# Fitting a minibinder to a bacterial ABM domain-containing protein

The surface to be covered lay near the C-terminus of a bacterial ABM domain-containing protein, where a helix runs through a short loop into a strand. It offered a mixture of methionines, alanines, prolines and long polar side chains.

Here is the target sequence: MIQISGTIKLGRTIDAATRKAIVEMVRASRAEDGCLDYTFASDIADPDTLILFERWRDRAALDAHGQSEHMAEFQKVMAANPPQSRDLRIYETDDGQPLG

And here is the 85-residue minibinder we started from: MREERLRRAERNMERFERIAEEFMREEAPGDFKYEVYRYEDEDGYFAFIQVNDDRGNFYVFLFSAESGKLIKVWRNGELILRLRR

Backbone model:
Amino acid sequence: MIQISGTIKLGRTIDAATRKAIVEMVRASRAEDGCLDYTFASDIADPDTLILFERWRDRAALDAHGQSEHMAEFQKVMAANPPQSRDLRIYETDDGQPLG
Amino acid sequence: MREERLRRAERNMERFERIAEEFMREEAPGDFKYEVYRYEDEDGYFAFIQVNDDRGNFYVFLFSAESGKLIKVWRNGELILRLRR
């Protein structure tokens, strides 16, 4: 299983076009074969920072995601106003254990 | 033709990576990681290289995939270079 997680600092308030693109990206990504989780969230303490969390069955699923049409559409919208910073990490790991 | 434009973009991708690497070598010597994305709009095909350096900086490179030329560079969300398309 492959996890990707981290932060994307926009450095500005999320406009309507960016919000719409994020929602469409999340929904399309969740529908992909091999997508176990895909979520963008706002950091409550810093709402212009996005938190990204993804889990993929295997590398092939992740590679297909990177080549998807919804990824291309998402990047087109983000190219108009690139983020201030990005700190995303990739982990090859298991599914983990319930904490409680 | 869309297929011909896409093939031209693919041929240019290795060159784009080298241009970004050469820029980063002078801009921020050290290790870095990058990812490559492509997109198409009414103006053509484009490549988009996102780079994290080892000091917390984030760079974005925009290329015209059809011409093979660098168009823009951002550093930490600020446009630092603009060239003709």
């Amino acid at each position: 299983m492959i996890q990707i997680s981290g932060t994307i600092k926009l450095g500005r308030t999320i406009d309507a076009a960016t919000r719409k693109a994020i929602v469409e990206m999340v929904r399309a990504s969740r529908a992909e074969d091999g997508c176990l989780d895909y979520t963008f969230a706002s950091d409550i303490a810093d709402p212009d920072t996005l938190i990204l969390f993804e889990r993929w069955r295997d590398r092939a699923a992740l590679d297909a995601h990177g080549q998807s049409e919804h990824m291309a559409e998402f990047q087109k919208v983000m190219a108009a106003n690139p983020p201030q910073s990005r700190d995303l990490r990739i982990y090859e790991t298991d599914d983990g254990q319930p904490l409680g | 033709m869309r297929e011909e434009r896409l093939r031209r973009a693919e041929r240019n991708m290795e060159r784009f990576e080298r241009i970004a690497e050469e820029f980063m070598r002078e801009e921020a010597p050290g290790d870095f990681k990058y990812e490559v994305y492509r997109y198409e709009d009414e103006d053509g095909y484009f490549a988009f290289i996102q780079v994290n350096d080892d000091r917390g900086n984030f760079y974005v490179f925009l290329f015209s995939a059809e011409s093979g030329k660098l168009i823009k560079v951002w550093r930490n969300g600020e446009l630092i270079l603009r060239l003709r398309r």

Every structure and every outcome we will meet came from computer prediction, and none was measured.

The binder presented a sheet to this surface. Its Tyr37, Tyr39 and Phe48 lay against the target helix, its Val60 and Trp74 met target Pro82, and its Phe58 stretched along target residues Pro83 to Arg86. Binder Glu35, Gln50 and Asn52 made polar contacts with that arginine. Each variant was built on the best design so far, the parent, and only one that ranked better replaced it.

## D41V/Q50S/N52Y/W74K

With D41V/Q50S/N52Y/W74K, the design ranked worse. In the parent, binder Gln50 hydrogen-bonded to target Gln75 and Arg86, and binder Asn52 also engaged that arginine, including its backbone. Binder Asp41 and Trp74 rested on target Lys76 and Pro82. Replacing both amides may have cost those bonds, but the variant could not be placed reliably, and no substitution was isolated.

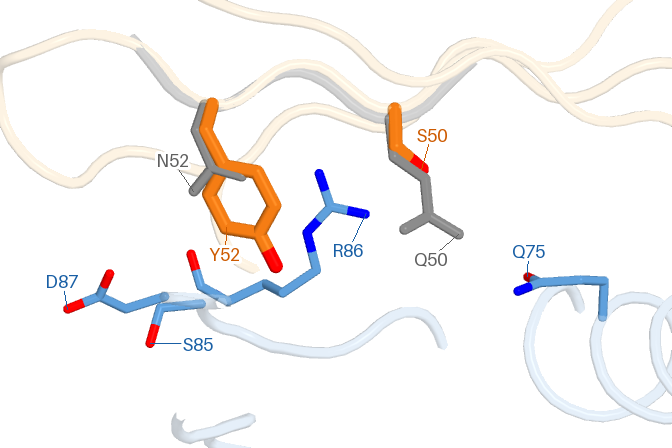
N52Y and Q50S are overlaid on the parent's pose, with old side chains gray, new ones orange, and target Gln75, Ser85, Arg86 and Asp87 blue. In every panel, a dashed line is a polar contact in that particular model; only those that persist from model to model count as bonds in the text.

## R55K

R55K left the ranking about where it was. Binder Arg55 sat in a loop without lasting target contact, and lysine kept its charge, although the variant's placement was uncertain.

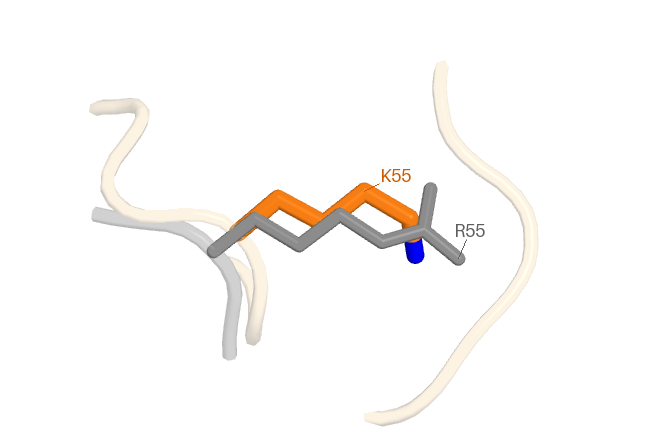
R55K is shown with no target residue near enough to draw.

## M1S/R38L/Y39F/W74H

The modelled interface improved with M1S/R38L/Y39F/W74H, which became the parent. Binder Arg38 had hydrogen-bonded to target Gln67, whereas leucine only grazed target Ala72. Without its hydroxyl, the binder's ring at 39 kept target Lys76 and traded Ala72 for Ala79. Histidine took over tryptophan's contact with target Pro82, binder residue 1 stayed uninvolved, and binder Gln50 lost its bond to target Arg86. Phenylalanine may suit the helix's nonpolar atoms, but the credit belongs to the group.

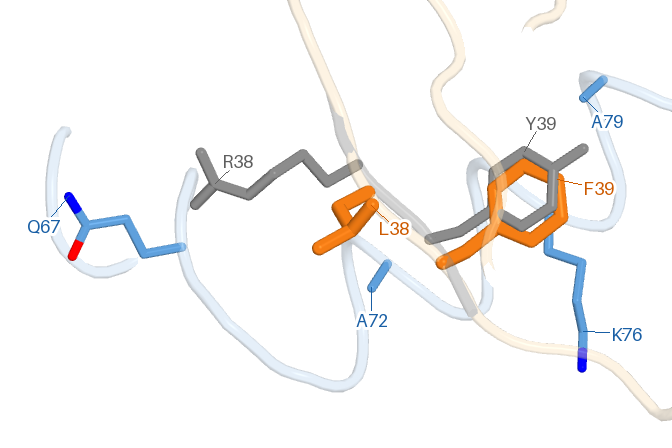
Y39F and R38L appear beside target Gln67, Ala72, Lys76 and Ala79.

## F48Q/V60I

F48Q/V60I ranked level with the parent. Binder Phe48 had lain against target Gln75 and Ala79; glutamine kept the alanine contact and hydrogen-bonded to the Gln75 backbone. Isoleucine, like valine, met target Pro82, and binder Gln50 regained its bond to target Arg86. Perhaps the polar gains offset the missing ring.

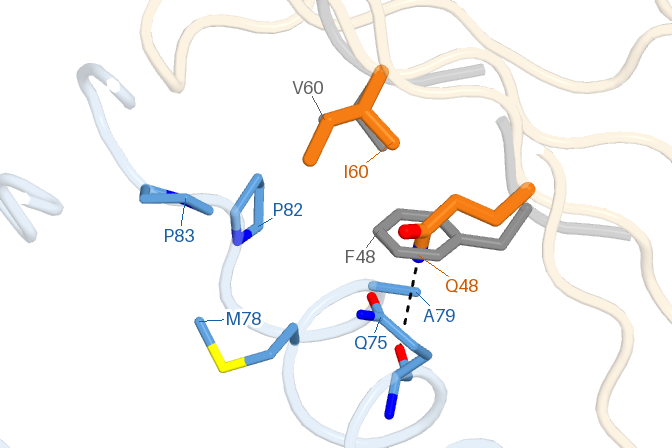
F48Q and V60I are drawn with target Gln75, Met78, Ala79, Pro82 and Pro83.

## F39Y/F58W/H74R/N76D

Under F39Y/F58W/H74R/N76D, the modelled interface deteriorated sharply. Binder Phe39 had contacted the target helix, while Phe58, His74 and, marginally, Asn76 of the binder had covered the target's loop and strand. Tryptophan may have been too bulky at 58, but with no dependable pose that remains a guess.

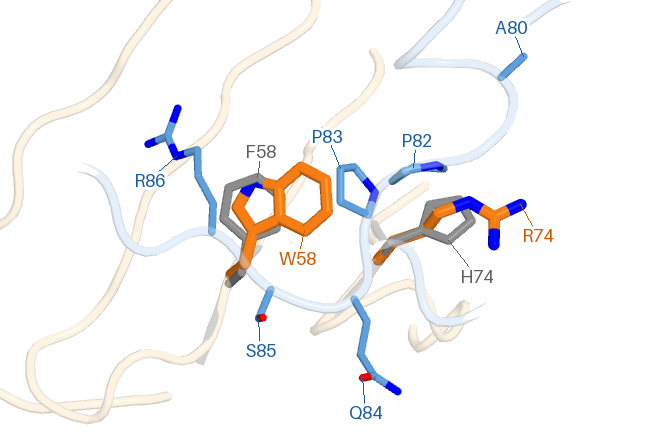
F58W and H74R are overlaid on the parent's pose near target Ala80 and Pro82 through Arg86.

## K33Y

On its own, K33Y ranked worse. Binder Lys33, in a loop, had no consistent target contact, and the variant settled into no clear pose. The contacts do not explain this loss.

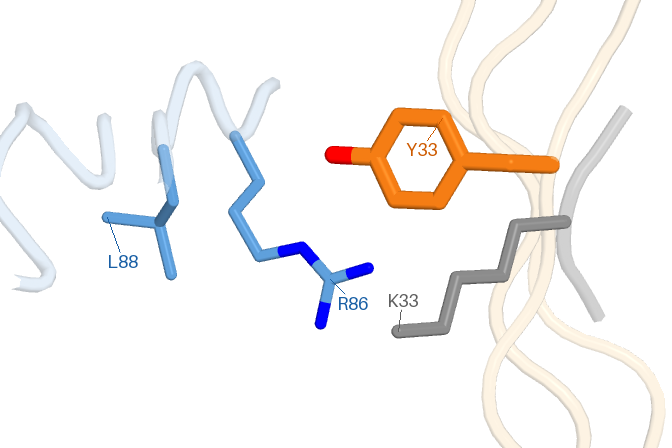
K33Y is shown near target Arg86 and Leu88.

## D41N/F48Y

D41N/F48Y made no appreciable difference. Binder residue 41 only brushed target Lys76, whether charged or neutral. Tyrosine at binder position 48 kept target Gln75 and Ala79 and added Met78, so there seemed to be room for a hydroxyl, without evident benefit.

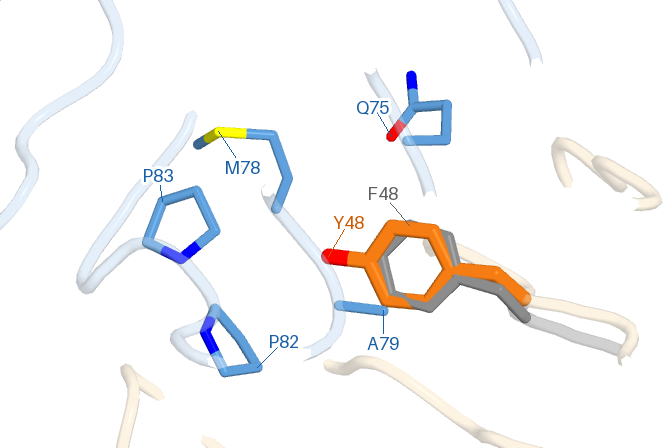
F48Y appears with target Gln75, Met78, Ala79, Pro82 and Pro83.

## I71L

The ranking held steady with I71L. Neither isomer, on the binder's fourth strand, kept in contact with the target.

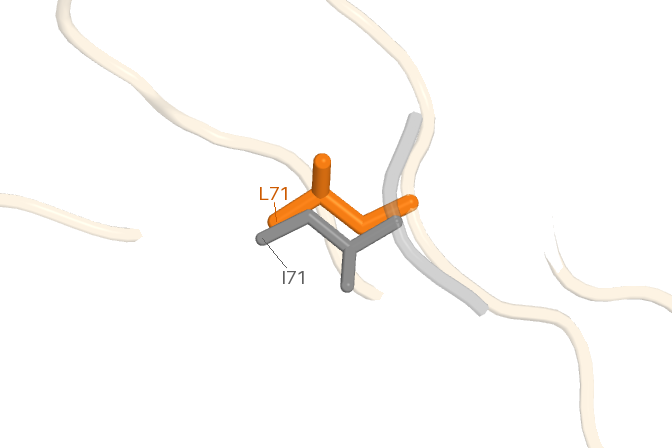
I71L is shown with no target residue within drawing distance.

## F39E/F58S

F39E/F58S ranked far worse and gave no trustworthy pose. Binder Phe39 had covered target Lys76 and Ala79, and binder Phe58 had covered target Pro83, Ser85 and Arg86. You might expect glutamate to pair with the lysine, but giving up two broad nonpolar faces probably outweighed any such attraction.

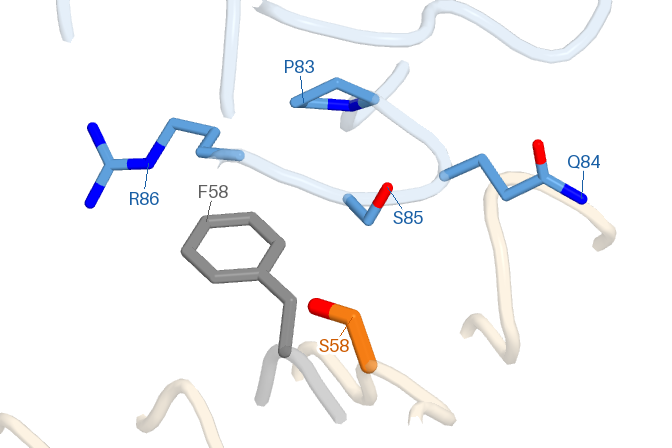
F58S is drawn with target Pro83, Gln84, Ser85 and Arg86.

## F48I/F58M

The modelled interface deteriorated badly with F48I/F58M. The binder's ring against target Gln75 and Ala79 was gone, as was its ring along the target strand, and the variant's position was unresolved. Both replacements were hydrophobic, which suggests that shape mattered at one or both sites.

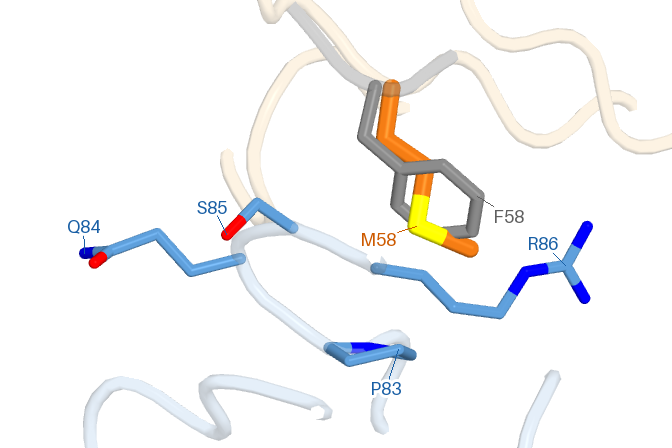
F58M is shown alongside target Pro83 through Arg86.

## E35S/Y37F

E35S/Y37F ranked about the same as the parent. Binder Glu35 had formed a salt bridge with target Arg86, which serine scarcely reached. The binder's ring at 37 still lay on target Met71 and Gln75, and binder Phe48 picked up target Met78. In this combination, both salt bridge and hydroxyl looked dispensable.

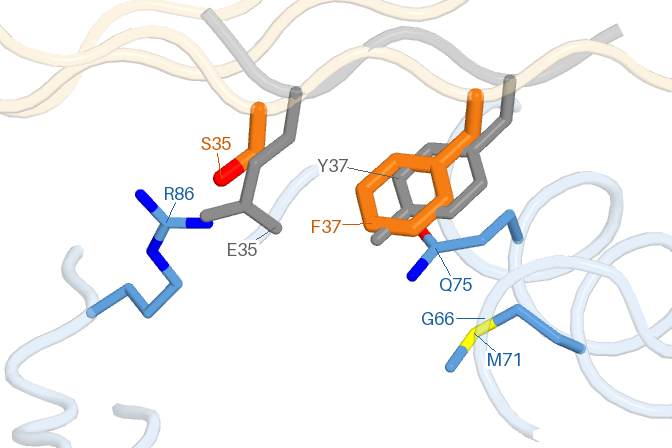
Y37F and E35S appear with target Gly66, Met71, Gln75 and Arg86.

## L38I/F39Y/H74R/N76D

The L38I/F39Y/H74R/N76D variant ranked worse, and its new contacts could not be established. Binder Leu38 and Asn76 had made only glancing contacts, while binder Phe39 had rested on target Lys76 and Ala79, and binder His74 on target Pro82. Three substitutions were shared with F39Y/F58W/H74R/N76D, which hints that this trio was unfavorable and that F58W deepened the earlier loss.

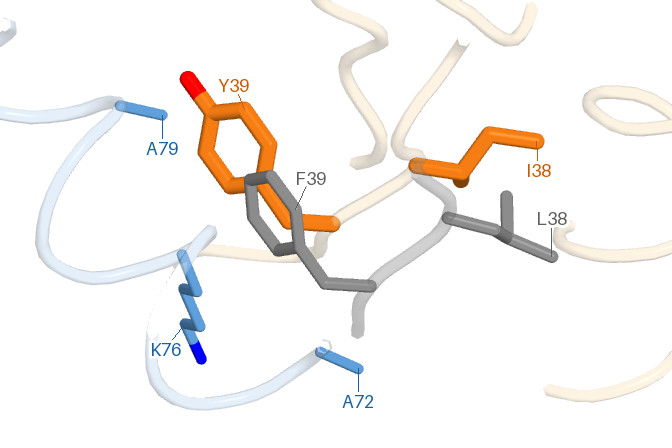
F39Y and L38I are drawn beside target Ala72, Lys76 and Ala79.

## R55K on the M1S/R38L/Y39F/W74H parent

R55K came up again, and the ranking was essentially unchanged. Neither arginine nor lysine in this binder loop engaged the target consistently.

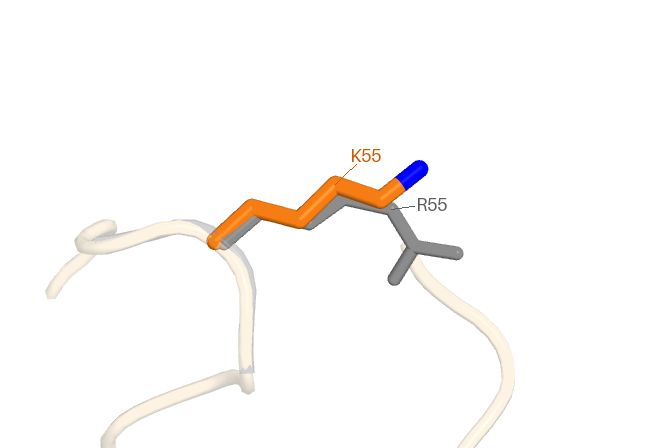
R55K appears without any target residue close enough to include.

## F63L

F63L ranked far better and became the parent. Yet this position on the binder's third strand had no regular target contact before or after. The gains came elsewhere: binder Phe39 reached target Gln75, binder Phe48 reached target Met78, and binder Gln50 recovered its bond to target Arg86. The smaller side chain may have let the sheet settle differently against the target.

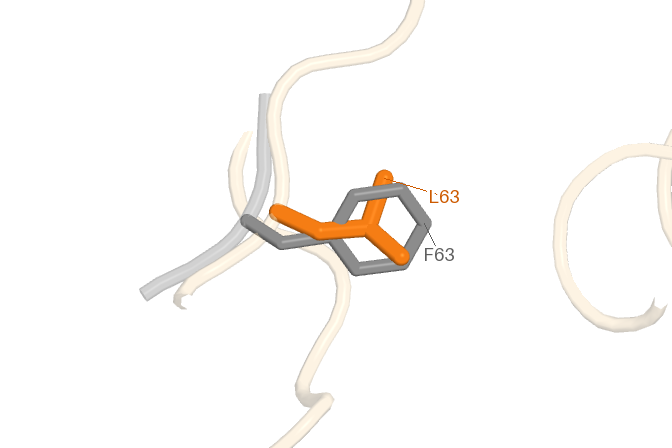
F63L is shown with no target residue in drawing range.

## V60A

V60A improved the modelled interface and was carried forward. Alanine still touched target Pro82, and binder Phe48 now reached that proline too, leaving target Gln75. Binder Gln50 and Asn52 each lost a hydrogen bond to target Arg86, though the asparagine's bond to its backbone survived. Trimming valine plausibly made room for ring packing worth more than those bonds.

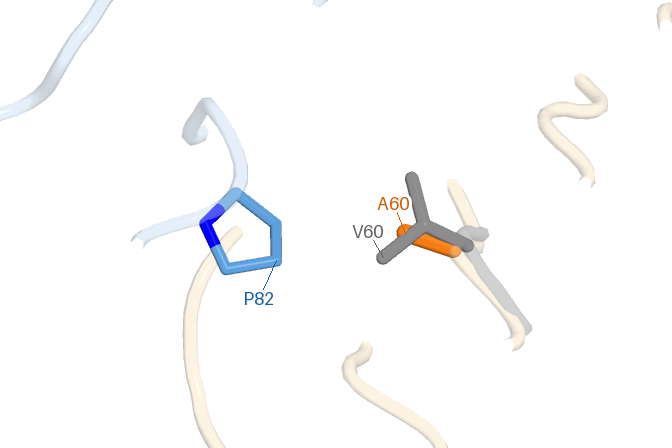
V60A is drawn next to target Pro82.

## D41A/G68A

D41A/G68A ranked better, and both substitutions were kept. Binder residue 41 merely skimmed target Lys76 before and after, and binder residue 68 stayed out of the interface. The contacts offer no explanation, and we cannot separate the two alanines.

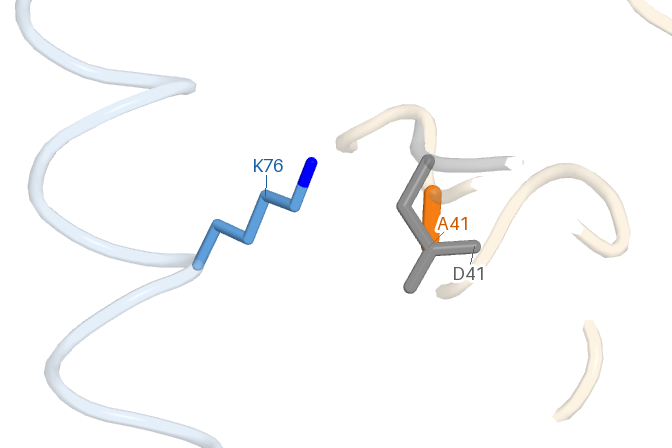
D41A is shown with target Lys76.

## F48V/F58H

With F48V/F58H, the design ranked far worse, so the parent stood. Binder Phe48 had spanned target Met78, Ala79 and Pro82, whereas valine reached only the alanine. Histidine at binder position 58 kept target Pro83, Ser85 and Arg86, but with a smaller, more polar ring. Either change could have contributed.

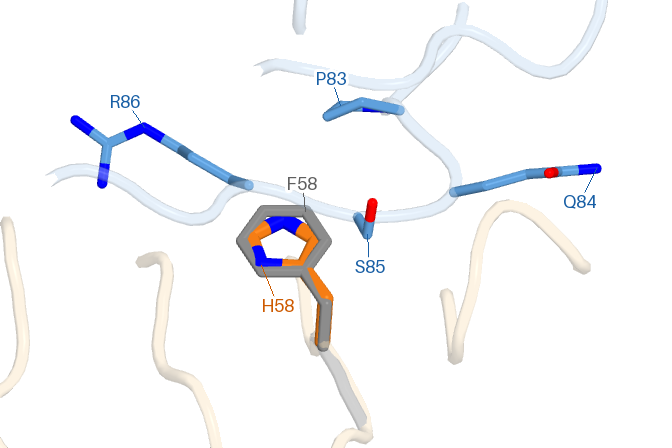
F58H appears beside target Pro83, Gln84, Ser85 and Arg86.

## M1S/R38L/Y39F/D41A/V60A/F63L/G68A/W74H, taken together

The best design overall carried these substitutions, ranked far better than the start, and had a confidently predicted interface.

Its sequence was: SREERLRRAERNMERFERIAEEFMREEAPGDFKYEVYLFEAEDGYFAFIQVNDDRGNFYAFLLSAESAKLIKVHRNGELILRLRR

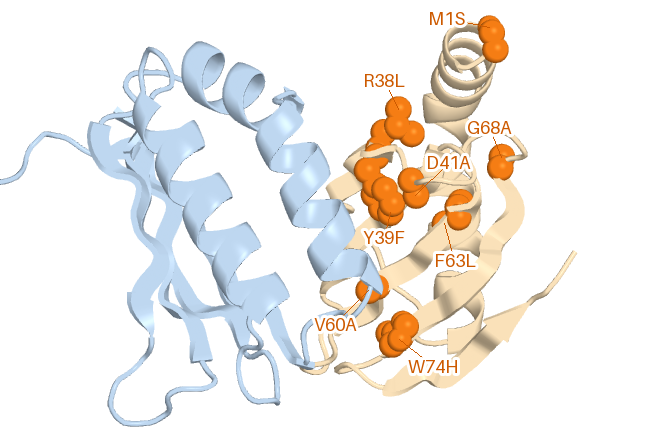
The whole complex shows the target in pale blue and the binder in pale orange, with side chains that differ from the start as orange spheres.

So what did this target want? The predictions favored a sheet bearing aromatic rings: binder Tyr37 against target Met71 and Gln75, binder Phe39 against target Ala72, Lys76 and Ala79, and binder Phe48 across target Met78, Ala79 and Pro82. Beside that proline they favored a small side chain at binder position 60, with the binder's His74 alongside. Binder Phe58, on target Pro83, Ser85 and Arg86, looked least replaceable: every variant that changed it ranked far worse, although none changed it alone.

Polar contacts completed the model. Binder Gln50 bonded to target Gln75, binder Glu35 and Asn52 held target Arg86, and the backbones of binder Glu40 and Gly77 bonded to target Lys76 and Pro83. Some contacts with the arginine proved expendable. Away from the interface, the predictions strongly favored leucine over phenylalanine at binder position 63.

On the binder, they argued against tyrosine at 33 and against the combinations containing Q50S/N52Y or F39Y/H74R/N76D. Above all, they argued against giving up Phe58 together with Phe39 or Phe48.